Designing a minibinder for an IraD/Gp25-like protein

How can a small helical protein hold a surface where greasy and charged groups lie side by side? The target, an IraD/Gp25-like domain-containing protein from Coprobacillus cateniformis, offers such a site across its helices and loops. Covering nonpolar side chains is generally favorable, but covering a charge without supplying a partner is costly.

Target sequence: MMNDEKVGFKFPIGLETAGKTIRLSDEFESIKEAIIIILSTQKGERIMCPDFGCRLKEYMFEPLNSLTEELIRHEIIRSLTKWEKRIEQIEVTFGKAEQGVLKAYIQYVVVSEGEKDGTEFKIVMV

Starting binder, 65 residues: SHRELKAALDRAEKYVMSQNYDSKEDALKQLEKEFGKVHERFPDEEYQLPLMVKFHKVEMKILNN

Modelled complex:
């Protein structure tokens, strides 16, 4: 059995110290996973949960300009605020669109730890 | 409770994955049906995110098989 304090935070098997470190990593990864699921699900797409998700597909045919980016930013923040309660202080920035793909960089504070984290999400535009 | 939700979702996954299907599309339709039954048992808004996260994980297992 490895102690996380002695070997770093890589090894997952059976250690209480590693278990605590693994839990923190799991929450951060769980949040990133949830963000992707929220933003990849169009409202109404899943009959079983018709209110779940976001409205990002409504922008796929819009011209890619600062107005459209601001509408997308607002929709991302609204959707994540609604569904992902483990984060706060959500900020969204965009990279250059390449070949019809706009990268959104999503930054936030994980409430349980008070620490910043971030993930990216690709938006397919026409 | 979230513990009961997880157990129900795990049972639904096990049932869906144990069946034979003519196509991945049919498997995904059955997955949505079974997870819909779980949603009926756990209808509160707080359960929708964890349900949808698990749904996506099982969906990927089906698509990658």
């Amino acid at each position: 059995m490895m102690n996380d304090e002695k070997v770093g935070f890589k090894f997952p098997i059976g250690l209480e110290t590693a278990g605590k470190t693994i839990r923190l990593s799991d929450e951060f990864e769980s949040i990133k996973e949830a963000i992707i699921i929220i933003l990849s699900t169009q409202k109404g797409e899943r009959i079983m949960c018709p209110d779940f998700g976001c409205r990002l597909k409504e922008y796929m045919f819009e011209p890619l300009n600062s107005l459209t980016e601001e509408l997308i930013r607002h929709e991302i923040i609204r959707s994540l605020t609604k569904w992902e309660k483990r984060i706060e202080q959500i900020e969204v920035t965009f990279g250059k669109a390449e070949q019809g793909v706009l990268k959104a960089y999503i930054q936030y504070v994980v409430v349980s730890e008070g620490e910043k984290d971030g993930t990216e999400f690709k938006i397919v535009m026409v | 409770s979230h513990r009961e939700l997880k157990a129900a979702l795990d049972r639904a996954e096990k049932y869906v994955m144990s069946q034979n299907y003519d196509s991945k599309e049919d498997a995904l339709k059955q997955l949505e049906k079974e997870f819909g039954k779980v949603h009926e048992r756990f209808p509160d808004e707080e359960y929708q995110l964890p349900l949808m996260v698990k749904f996506h994980k099982v969906e990927m297992k089906i698509l990658n098989n």

All structures and binding effects here are computed, not measured. Mutations always refer to the binder, whose third helix makes most of the starting contacts, assisted by the second. The starting design is the first running best.

1. Is Phe35Val + His56Val + Lys57Arg predicted to hurt or help binding? Phe35 grazes the target's Met48, His56 rests on its Ile37, and Lys57 forms a salt bridge with its Glu33. It helps, and this variant becomes the running best. Val35 packs against Met48, Val56 keeps the Ile37 contact, and Arg57 both bridges and leans on Glu33, though the binder's Met52 leaves Met48. Compact nonpolar side chains may suit these greasy partners, but no mutation can be credited alone.

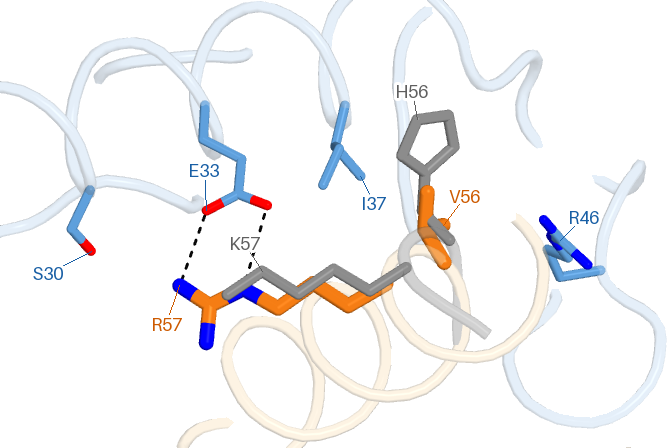
Lys57Arg and His56Val near the target's Glu33 and Ile37, with old side chains gray, new ones orange and target residues blue. These views use one predicted model apiece and draw its polar contacts as dashes; only those that persist from model to model count as bonds in the text.

2. Would Gln48Glu + Phe55Tyr + Arg57Ile tighten or loosen the modelled grip? Gln48 lies against the target's Cys49 and Trp83, Phe55 against its Arg46 and Met48, and Arg57 pairs with its Glu33. Loosen it, greatly. No reliable bound arrangement emerges. Placing a charge beside nonpolar groups while removing a salt bridge could explain this.

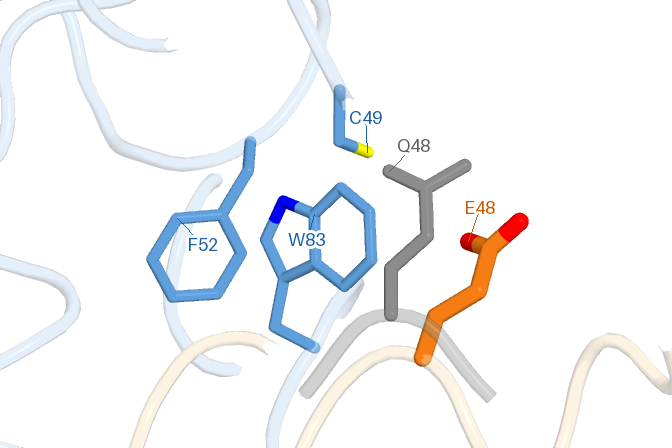
Gln48Glu with the target's Cys49, Phe52 and Trp83.

3. What does Glu46Lys + Phe55Tyr + Arg57Lys do to predicted binding? Glu46 has no lasting target contact, Phe55 covers the target's Arg46 and Met48, and Arg57 bridges its Glu33. It strengthens binding, and all three mutations carry forward into the new running best. Lys57 keeps the bridge, Tyr55 only brushes its neighbors, and Lys46 finds no steady partner. These contacts do not explain the gain.

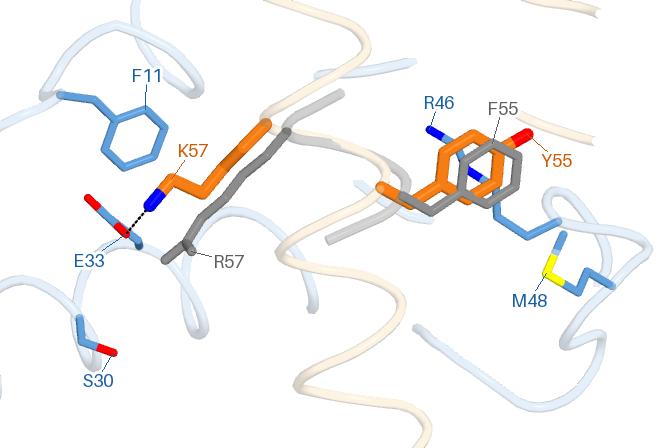
Arg57Lys and Phe55Tyr with the target's Glu33, Arg46 and Met48.

4. Does Glu45Asn + Val53Ile + Tyr55Phe make a better, worse or equivalent binder? Glu45 bridges the target's Lys82 and rests on its Trp83, Val53 meets its Ala34 and Ile37, and Tyr55 skims its Arg46 and Met48. A much worse binder, by prediction. Ile53 keeps the same partners and Phe55 packs more fully, but Asn45 hardly reaches Trp83, and contacts around Met48 and Cys49 reshuffle. The lost bridge to Lys82 is a plausible cause.

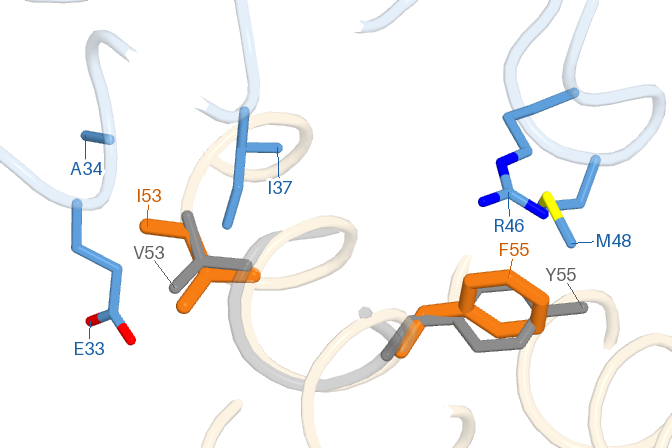
Val53Ile and Tyr55Phe with the target's Ala34, Ile37, Arg46 and Met48.

5. Is Val35Thr + Leu49Glu + Lys57Leu expected to enhance affinity, reduce it or be neutral? Val35 touches the target's Met48, Leu49 nestles among its Ala34, Ile38, Phe52 and Glu84, and Lys57 pairs with its Glu33. It sharply reduces it, leaving no dependable model of the complex. Glu49 would bring a negative charge into a mostly greasy patch beside another acid, while Leu57 cannot form a salt bridge.

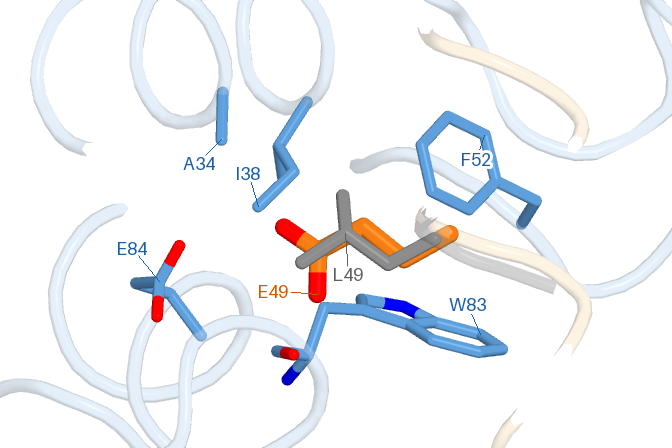
Leu49Glu laid onto the earlier design's pose, among the target's Ala34, Ile38, Phe52 and Glu84.

6. Should Tyr55Phe + Lys57His + Met60Phe hurt or help? Tyr55 lightly touches the target's Arg46 and Met48, Lys57 bridges its Glu33, and Met60 has no steady partner. It hurts predicted binding. Phe55 regains its packing and Phe60 stays unengaged, while His57 offers Glu33 a hydrogen bond. Histidine is usually uncharged, so it may be a poor substitute for lysine here.

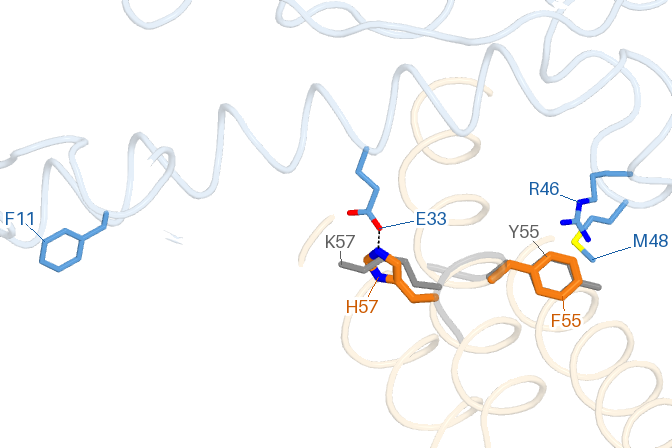
Lys57His and Tyr55Phe with the target's Glu33, Arg46 and Met48.

7. Would Glu32Ala + Gln48Tyr + Leu49Val tighten or loosen the predicted hold? Glu32 grazes the target's Met48, Gln48 meets its Cys49 and Trp83, and Leu49 fills the patch by its Ile38 and Phe52. Loosen it severely, with no trustworthy placement on the target. Valine may be too short for that patch, and tyrosine too bulky beside Trp83.

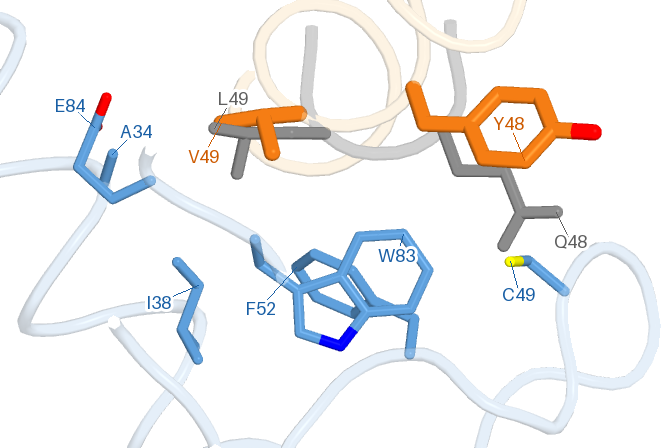
Leu49Val and Gln48Tyr with the target's Ile38, Cys49, Phe52 and Trp83.

8. What happens to binding with Glu32Ser + Val35Arg + Val56Leu? Glu32 skims the target's Met48, Val35 packs against it, and Val56 sits on the target's Ile37. Predicted binding weakens greatly, and the binder's position becomes uncertain. Long, charged arginine seems ill suited to covering methionine, and leucine may crowd the space by Ile37.

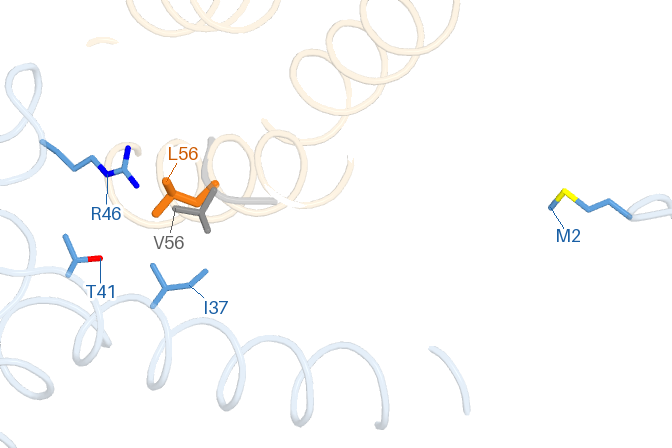
Val56Leu with the target's Ile37, Thr41 and Arg46.

9. Is the binder with Glu45Asp + Leu49His + Lys57Gln better, worse or equivalent? Glu45 and Lys57 pair with the target's Lys82 and Glu33, and Leu49 occupies its greasy patch. Far worse, according to the prediction, which finds no convincing complex. Aspartate may fall short of Lys82, glutamine lacks a charge, and histidine puts polar atoms where leucine packed.

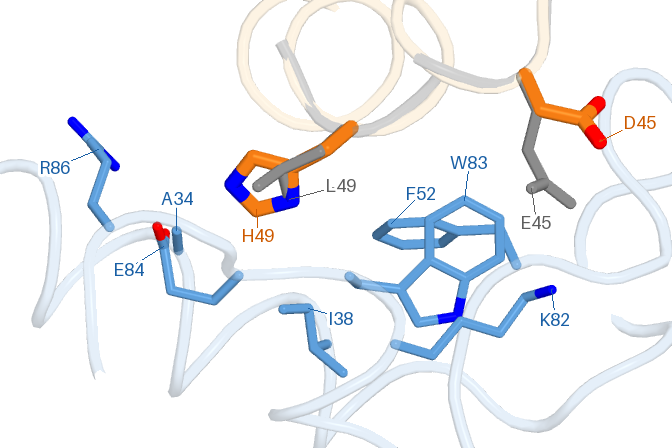
Leu49His and Glu45Asp laid onto the earlier design's pose, with the target's Ile38, Phe52, Lys82 and Trp83.

10. Does His39Phe + Val53Tyr + Glu59Asp enhance, reduce or preserve computed affinity? His39 hydrogen-bonds to the backbone of the target's Met48, Val53 meets its Ala34 and Ile37, and Glu59 bridges its Arg46. It reduces it steeply, and no binding mode is well supported. Phenylalanine cannot make that hydrogen bond, tyrosine probably overfills valine's space, and aspartate has less reach.

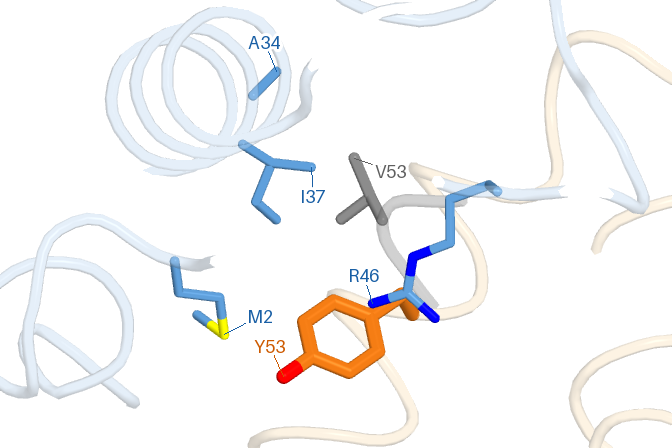
Val53Tyr laid onto the earlier design's pose, by the target's Ala34 and Ile37.

11. Is Glu32Lys + Glu45Asp + Glu59Ala expected to hurt or help binding? Glu32 brushes the target's Met48, while Glu45 and Glu59 pair with its Lys82 and Arg46. It hurts badly, and the binder cannot be placed reliably. Shortening one bridging acid and removing the other may leave both target charges poorly matched.

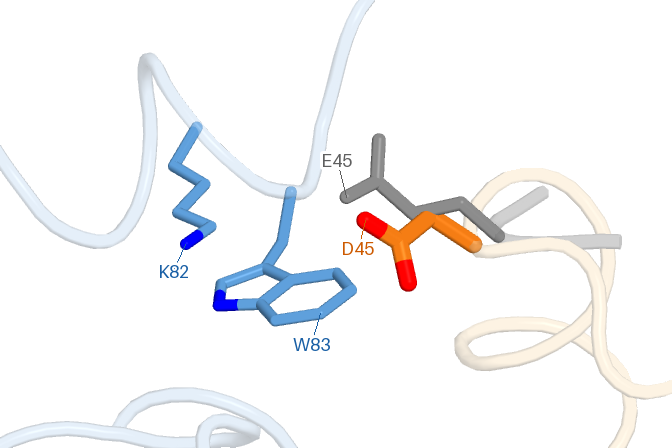
Glu45Asp with the target's Lys82 and Trp83.

12. Would Val35Phe + His39Ala + Val56His tighten or loosen the modelled grip? Val35 and His39 pack on the target's Met48, His39 also bonds to its backbone, and Val56 touches the target's Ile37. Loosen it. Phe35 only grazes Met48, Ala39 touches it without a hydrogen bond, and His56 still meets Ile37. The binder's Glu32, Leu51 and Met52 gain contact with Met48, apparently too little to offset losing the bond and both valines.

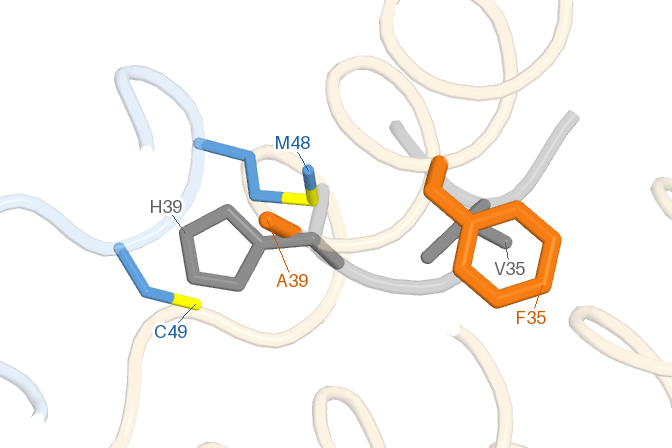
His39Ala and Val35Phe with the target's Met48 and Cys49.

13. What does Gly36Tyr + Leu49Arg + Glu59Gln do to predicted binding? Gly36 scarcely meets the target's Met48, Leu49 sits among its Ala34, Ile38, Phe52 and Glu84, and Glu59 bridges its Arg46. It weakens binding greatly. Tyr36 reaches Met48, but His39 loses its backbone bond, and Gln59 keeps only a hydrogen bond to Arg46. Arg49 lies against the target's Trp83 and Glu84, bonding to the Trp83 backbone but nearing the like-charged Arg86. Abandoning the greasy patch probably contributes.

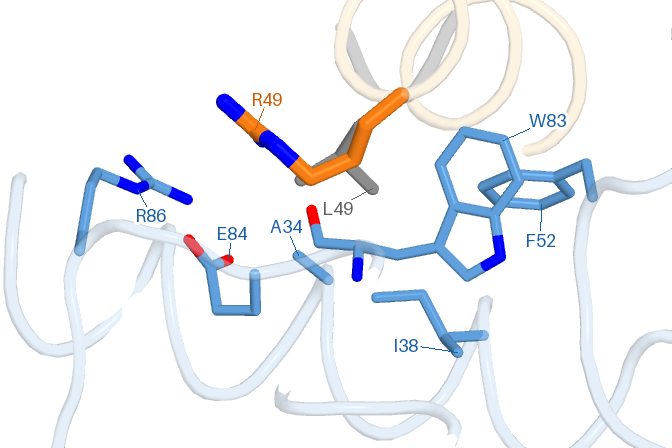
Leu49Arg with the target's Phe52, Trp83, Glu84 and Arg86.

14. Does Glu32Lys + Glu45His + Lys57Phe give a better, worse or equivalent binder? Glu32 grazes the target's Met48, and Glu45 and Lys57 bridge its Lys82 and Glu33. A far worse one in the model. Lys32 still grazes Met48, His45 keeps only the target's Trp83, and Phe57 hardly touches Glu33. The binder shifts and loses the His39 backbone bond, suggesting that the bridges help position it.

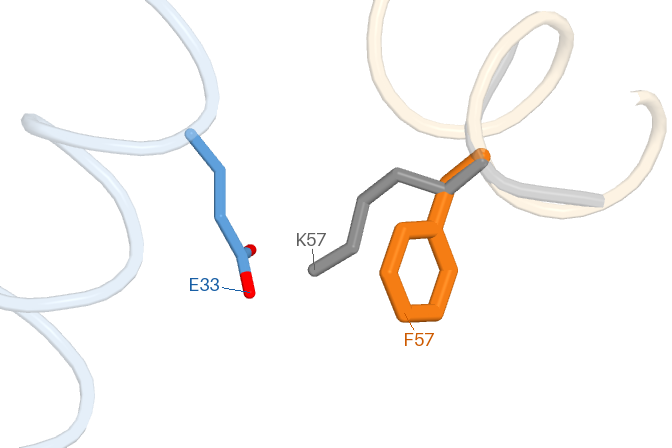
Lys57Phe by the target's Glu33, with the old binder laid onto the new pose.

15. Is Gly36Met + Met52Val + Val53Trp predicted to enhance affinity, reduce it or be neutral? Gly36 lies just within reach of the target's Met48, Met52 spans its Arg46, Cys49 and Phe52, and Val53 meets its Ala34 and Ile37. It reduces it heavily, with no credible bound structure. Valine probably lacks methionine's reach, while tryptophan may hold the helices apart.

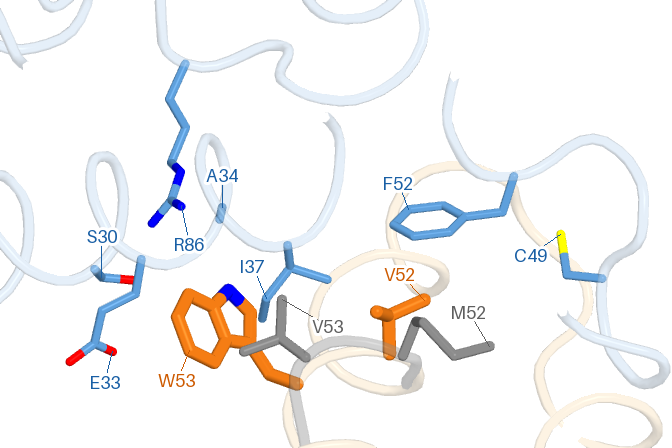
Val53Trp and Met52Val with the target's Ala34, Ile37, Cys49 and Phe52.

16. Should Glu45Ala + Glu59Ala + Met60Gln hurt or help? The glutamates pair with the target's Lys82 and Arg46, while Met60 has no lasting contact. It greatly hurts predicted binding. None of the new residues holds the target steadily, and the binder shifts. Losing two salt bridges is the likeliest explanation.

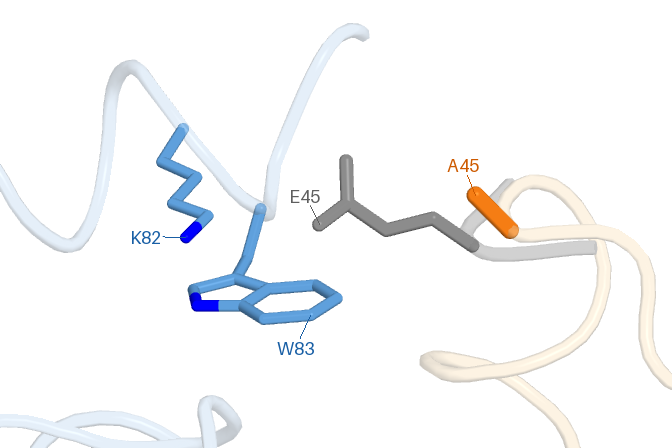
Glu45Ala with the target's Lys82 and Trp83.

17. Would Val35Ser + Tyr55Leu + Lys57Arg tighten or loosen the computed grip? Val35 rests on the target's Met48, Tyr55 brushes its Arg46 and Met48, and Lys57 bridges its Glu33. Loosen it. Ser35 barely reaches Met48, Leu55 packs on Arg46, and Arg57 keeps the bridge. Since arginine also appeared in an improved variant, thinner cover over Met48 may matter more.

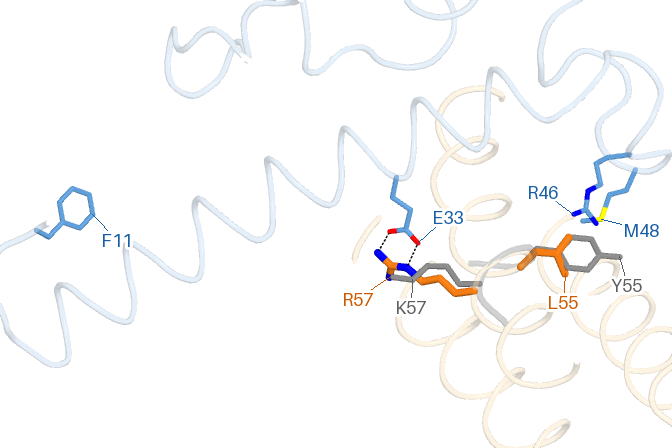
Lys57Arg and Tyr55Leu with the target's Glu33, Arg46 and Met48.

18. What does Glu32Val + Met52Glu + Val56Leu do to binding? Glu32 skims the target's Met48, Met52 lies across its Arg46, Cys49 and Phe52, and Val56 touches its Ile37. It is predicted to weaken binding drastically, leaving the arrangement unresolved. Despite the nearby arginine, burying glutamate against Cys49 and Phe52 is probably costly.

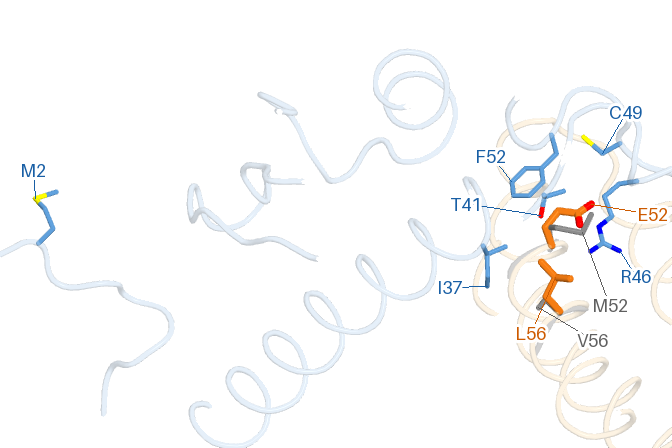
Met52Glu and Val56Leu with the target's Ile37, Arg46, Cys49 and Phe52.

The overall best is variant 3, which differs from the start by Phe35Val + Glu46Lys + Phe55Tyr + His56Val. Its interface is confidently modelled, and it is predicted to bind better than the starting design.

Final binder: SHRELKAALDRAEKYVMSQNYDSKEDALKQLEKEVGKVHERFPDEKYQLPLMVKYVKVEMKILNN

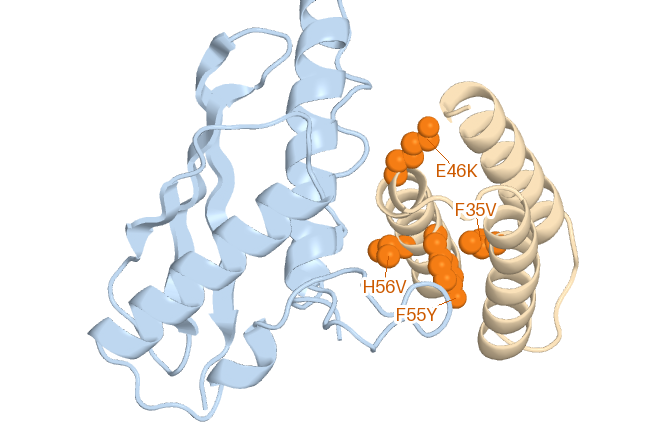
The whole final complex, with the target pale blue, the binder pale orange and side chains that differ from the start as orange spheres.

What, then, does this target want? Every variant combines mutations, so individual preferences remain inferences. The predictions favor a nonpolar center: binder Leu49 among the target's Ala34, Ile38 and Phe52, Met52 across its Cys49 and Phe52, and compact valines at 53 and 56 against its Ile37. Binder Val35 and His39 hold the target's Met48, the histidine through a backbone hydrogen bond, while neutral Gln48 rests on the target's Cys49 and Trp83.

Around that center, the predictions favor three salt bridges: binder Glu45 to the target's Lys82, Glu59 to its Arg46, and lysine or arginine at 57 to its Glu33. Binder Lys46 and Tyr55 belong to the best design without a clear contact-based reason. The predictions argue against charges at binder positions 49 and 52, large rings at 53, shorter or uncharged replacements for the bridging residues, and added packing that comes at the expense of a salt bridge or the backbone hydrogen bond.